User: What chemical problem does this site on a bacterial PIN domain nuclease pose for a nanobody?
Target: MRLLLDTHALLWALFTPVLLSTSMRHSVLDSANDIQVSIASLWEVAIKQSIGKLTLERPLQMEVVDSGFTFLDITPEHCAAYADLPLDKQHRDPFDRMLAVQARLEGCRLVSKDAKLDRYGVMRIW
Starting nanobody: QVQLQESGGGLVQAGGSLRLSCAASGITLRYLDAAWYRQTPGKQRERIAIITQTGKTNYVDSVKGRFTISRDDAKNTMYLQMNSLIPEDTAVYYCNLIFPDADPDDQFWGRGTQVTVSS

Reply: The site combines greasy helical side chains, including the target's Trp12, Phe15 and Leu19, with the charges of its Lys48, Glu57 and Lys113. A binder has to cover the first group while leaving the second near water or a polar partner. Every structure and outcome here is computed, with no binding measurements involved. Numbering runs sequentially along each chain, and all mutations are in the nanobody.

User: Taking the starting nanobody as the template, does leucine 32 to valine with aspartate 101 to glycine gain or lose affinity?

Reply: It loses much of its predicted affinity, and no reliable pose emerges. Leu32 in CDR1 only grazes target Thr16, whereas Asp101 in CDR3 forms a salt bridge with target Lys48. Removing that charge is the likelier cause, though neither mutation is tested alone.

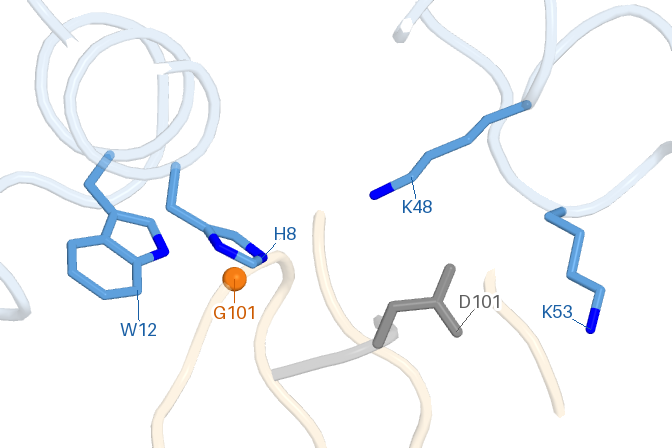
Aspartate 101 to glycine is overlaid on the template's pose near His8, Trp12, Lys48 and Lys53, with the old side chain gray, the new orange and target residues blue. Throughout, dashed lines are the polar contacts of just the one model drawn; a bond that most other predictions lack is treated as absent in the text.

User: Summarise the binding consequence of alanine 102 to serine with aspartate 106 to threonine.

Reply: Predicted binding is enhanced, and this design becomes the template. In CDR3, Thr106 rests against target Trp12 and Leu19, while Asp105 takes over the salt bridge that Asp106 made with target Lys113. The loop thus seems to gain nonpolar contact and keep its charge pairing. Ser102 brushes target His8, as alanine did, and also Trp12.

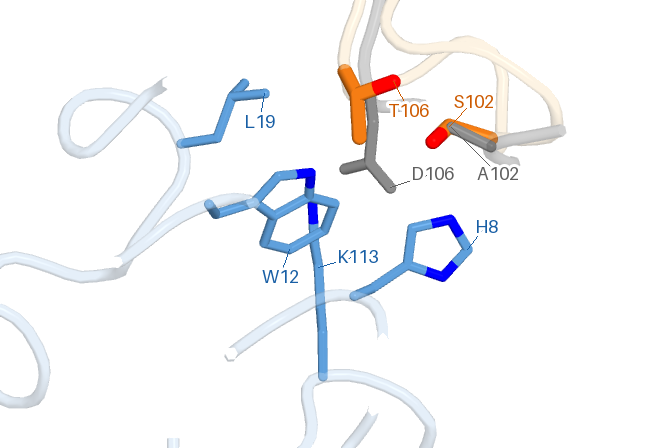
Aspartate 106 to threonine and alanine 102 to serine appear with target His8, Trp12, Leu19 and Lys113.

User: After aspartate 103 to glycine, does the binder attach better?

Reply: Yes, it is predicted to attach better, so Gly103 joins the template. Neither residue at this CDR3 position touches the target consistently, so contacts do not explain the gain. Glycine may let the loop bend more comfortably.

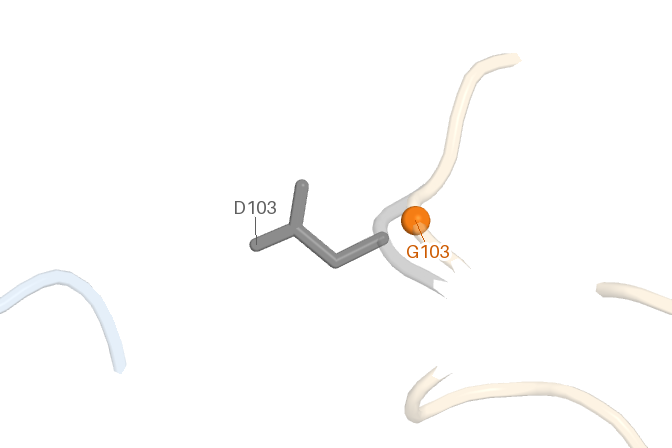
Aspartate 103 to glycine is shown with no target residue close enough to draw.

User: Would you expect threonine 54 to asparagine with aspartate 105 to glutamine to loosen the hold?

Reply: Yes, the modelled hold loosens sharply, leaving the pose uncertain. Thr54 in CDR2 lies against target Lys53, Leu54 and Thr55, where the more polar asparagine may fit poorly. Glutamine also lacks the charge that Asp105 offers target Lys113. Either could be responsible.

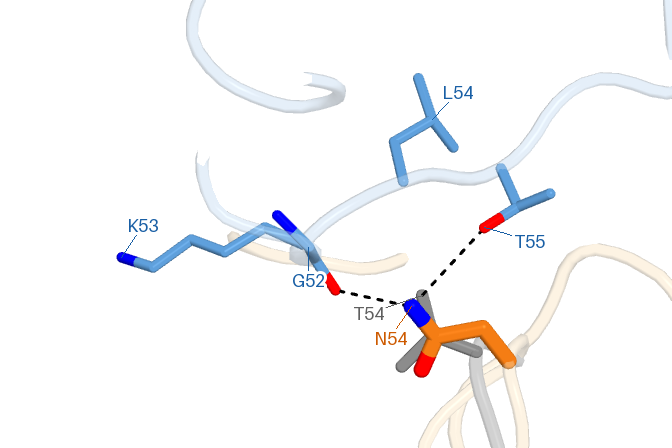
Threonine 54 to asparagine appears with target Gly52, Lys53, Leu54 and Thr55.

User: Does arginine 30 to asparagine with glutamine 53 to alanine gain or lose affinity?

Reply: Predicted affinity falls steeply, with no dependable pose. Arg30 in CDR1 and Gln53 in CDR2 both hydrogen-bond to target Thr55, including its backbone, and Arg30 pairs with target Glu57. Asparagine is shorter and neutral, and alanine has no polar side chain, so this network probably unravels.

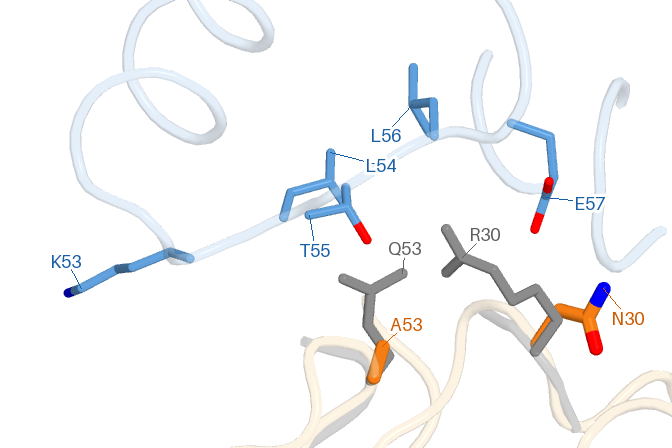
Glutamine 53 to alanine and arginine 30 to asparagine are overlaid on the template's pose near target Thr55 and Glu57.

User: What is the binding consequence of aspartate 101 to glutamate with serine 102 to isoleucine?

Reply: Predicted binding is greatly reduced, and the binder finds no convincing placement. Glutamate keeps the charge facing target Lys48 but holds it farther out. Isoleucine cannot make the hydrogen bond that Ser102 forms with target His8 in the current template. This design cannot separate the two effects.

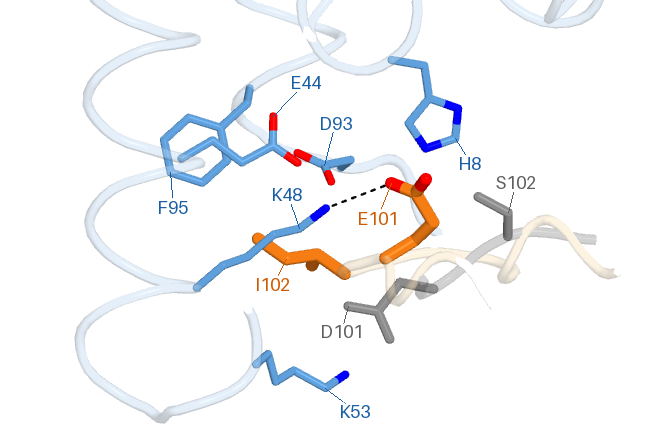
Aspartate 101 to glutamate and serine 102 to isoleucine appear with target His8, Glu44, Lys48 and nearby residues.

User: Does the binder attach better after threonine 54 to tyrosine with phenylalanine 99 to leucine?

Reply: No, it is predicted to attach far less well, without a trustworthy pose. Phe99 in CDR3 nestles among target His8, Leu11, Trp12 and Leu19, a space leucine may underfill. Tyrosine may meanwhile crowd the target loop that Thr54 touches.

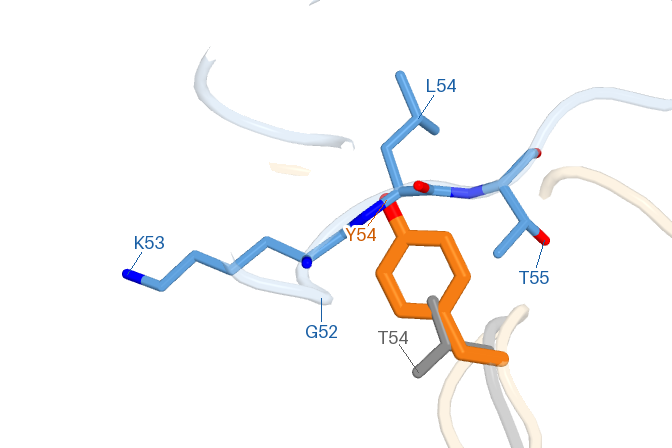
Threonine 54 to tyrosine is overlaid on the template's pose beside target Gly52 through Thr55.

User: Would glutamine 53 to threonine with phenylalanine 108 to valine loosen the hold?

Reply: Yes, the predicted hold is much looser and the pose unresolved. Threonine may be too short to reproduce Gln53's hydrogen bonds to target Thr55, and valine offers less surface than Phe108 in CDR3 lays against target Leu19.

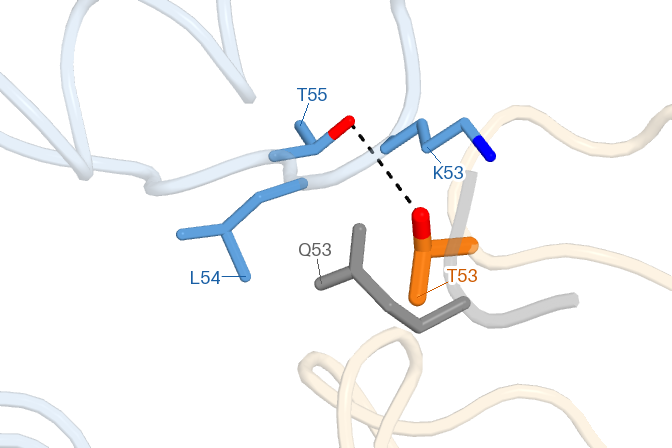
Glutamine 53 to threonine appears with target Lys53, Leu54 and Thr55.

User: Does threonine 106 to aspartate gain or lose affinity?

Reply: It loses a great deal of predicted affinity. Asp106 still touches target Trp12 and reclaims Lys113, but gives up Leu19. The binder also loses Asp105's salt bridge, Ser102's hydrogen bond to target His8 and Ile27's contact with target Thr16. This lone reversal shows that threonine matters in this template, probably by suiting the greasy patch and leaving the lysine to Asp105.

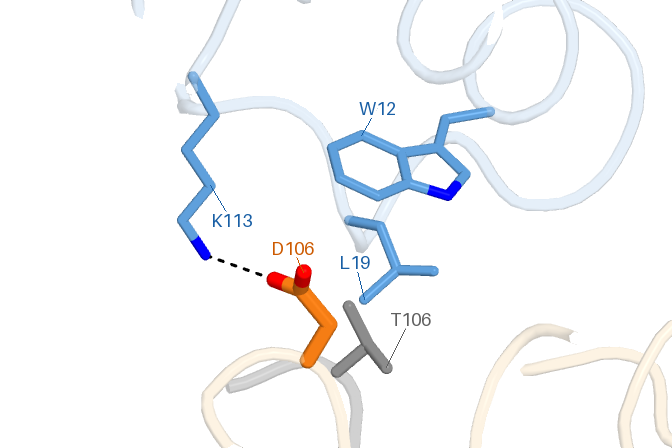
Threonine 106 to aspartate appears with target Trp12, Leu19 and Lys113.

User: Summarise the effect on binding of tyrosine 31 to threonine with phenylalanine 99 to tyrosine.

Reply: Modelled binding is heavily reduced, and no clear pose remains. Tyr31 in CDR1 covers target Phe15 and Leu56, which threonine probably cannot span. Tyr99 keeps a ring but may push a hydroxyl into the largely nonpolar space around Phe99.

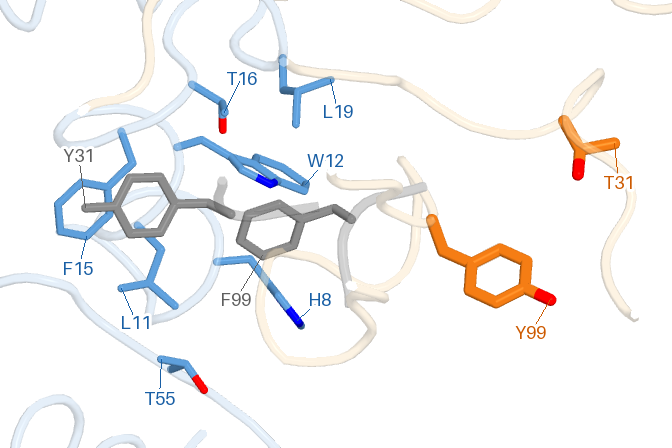
Phenylalanine 99 to tyrosine and tyrosine 31 to threonine appear with target Leu11, Trp12, Phe15, Leu19 and their neighbours.

User: Does the binder attach better after serine 102 to isoleucine alone?

Reply: No, predicted attachment is far poorer, with no credible pose. Isoleucine removes the hydrogen bond to target His8 and adds branched bulk. Since alanine is tolerated here in the starting design, crowding may matter more. This mutation could also account for the earlier loss alongside Glu101.

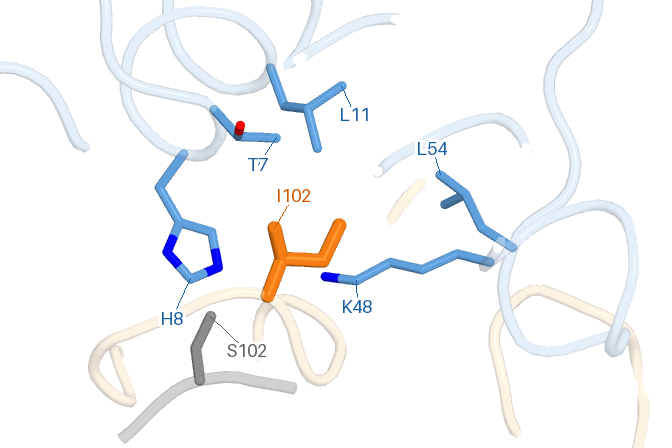
Serine 102 to isoleucine is overlaid on the template's pose near target Thr7, His8, Leu11, Lys48 and Leu54.

User: Would you expect arginine 30 to lysine with aspartate 105 to tryptophan to loosen the hold?

Reply: Yes, it loosens drastically in the prediction, and the pose is in doubt. Lysine stays positive but may not engage target Thr55 and Glu57 together as arginine's broad tip does. Tryptophan cannot form Asp105's salt bridge with target Lys113.

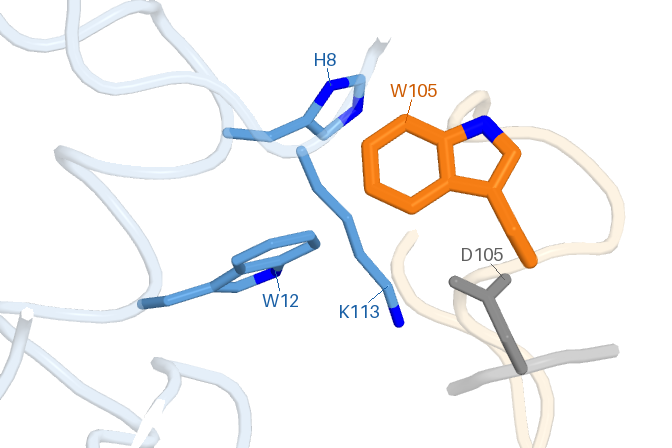
Aspartate 105 to tryptophan appears with target His8, Trp12 and Lys113.

User: Does aspartate 105 to threonine gain or lose affinity?

Reply: Predicted affinity drops sharply, and the binder has no settled position. With this single mutation, target Lys113 loses its acidic partner. Glutamine and tryptophan are also neutral and also appear in much weaker predictions, suggesting that the charge is what counts.

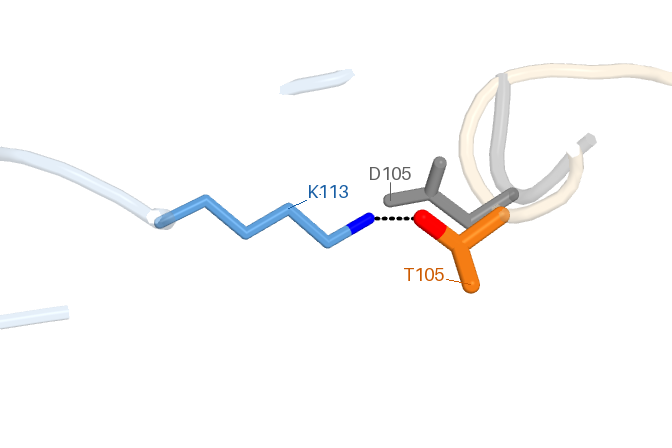
Aspartate 105 to threonine appears with target Lys113.

User: What happens to binding with threonine 54 to asparagine and phenylalanine 99 to isoleucine?

Reply: Computed binding is severely reduced, with no firm pose. Isoleucine lacks the flat ring Phe99 sets against target Trp12 and its neighbours, and asparagine again replaces Thr54's contact surface beside target Leu54. Their separate contributions remain unknown.

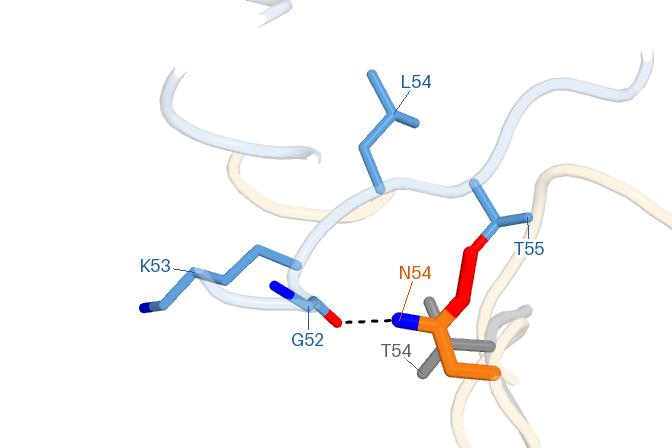
Threonine 54 to asparagine appears beside target Gly52 through Thr55.

User: Does the binder attach better after glycine 26 to tryptophan with threonine 54 to valine?

Reply: Yes, it is predicted to attach better, and both mutations are kept. Valine resembles threonine in shape and preserves the packing on target Lys53, Leu54 and Thr55, perhaps benefiting from being less polar. Gly26 in CDR1 skims target Val18, but Trp26 makes no lasting contact, and the binder's Lys56 loses a hydrogen bond to the backbone of target Gly52. The contacts do not clearly explain the gain or credit either mutation.

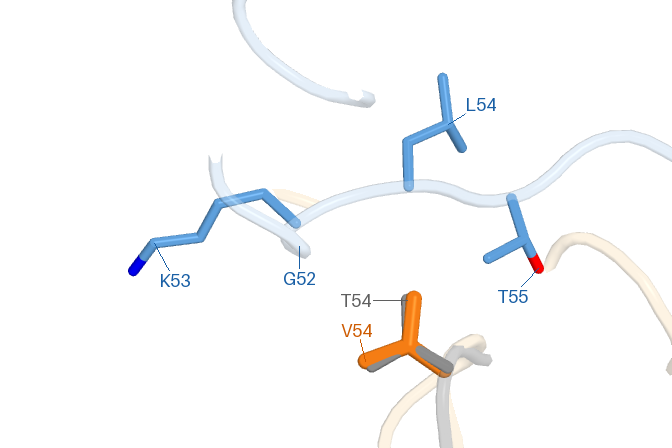
Threonine 54 to valine appears with target Gly52, Lys53, Leu54 and Thr55.

User: Which design is best overall, and what does this target want?

Reply: The best carries Trp26, Val54, Ser102, Gly103 and Thr106, and is predicted to bind far better than the start, with a confidently modelled interface.
Final nanobody: QVQLQESGGGLVQAGGSLRLSCAASWITLRYLDAAWYRQTPGKQRERIAIITQVGKTNYVDSVKGRFTISRDDAKNTMYLQMNSLIPEDTAVYYCNLIFPDSGPDTQFWGRGTQVTVSS

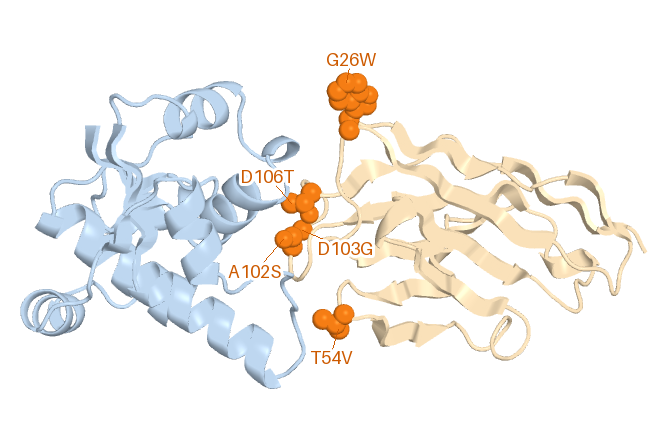
The final complex shows the target in pale blue, the binder in pale orange and side chains that differ from the start as orange spheres.

The predictions favor covering the target's greasy face with the binder's Phe99, Tyr31, Phe108 and a small, neutral Thr106. Around it, they favor Asp101 facing target Lys48, Asp105 facing target Lys113, and the long polar side chains of Arg30 and Gln53 reaching target Thr55, with Arg30 also pairing with target Glu57. Compact, branched valine or threonine suits binder position 54, and glycine suits 103.

The clearest things to avoid, each supported by a single mutation, are isoleucine's bulk at 102, a neutral residue at 105 and aspartate at 106. Replacing the aromatic rings or the other polar anchors also looks unfavorable, though that evidence comes only from paired mutations.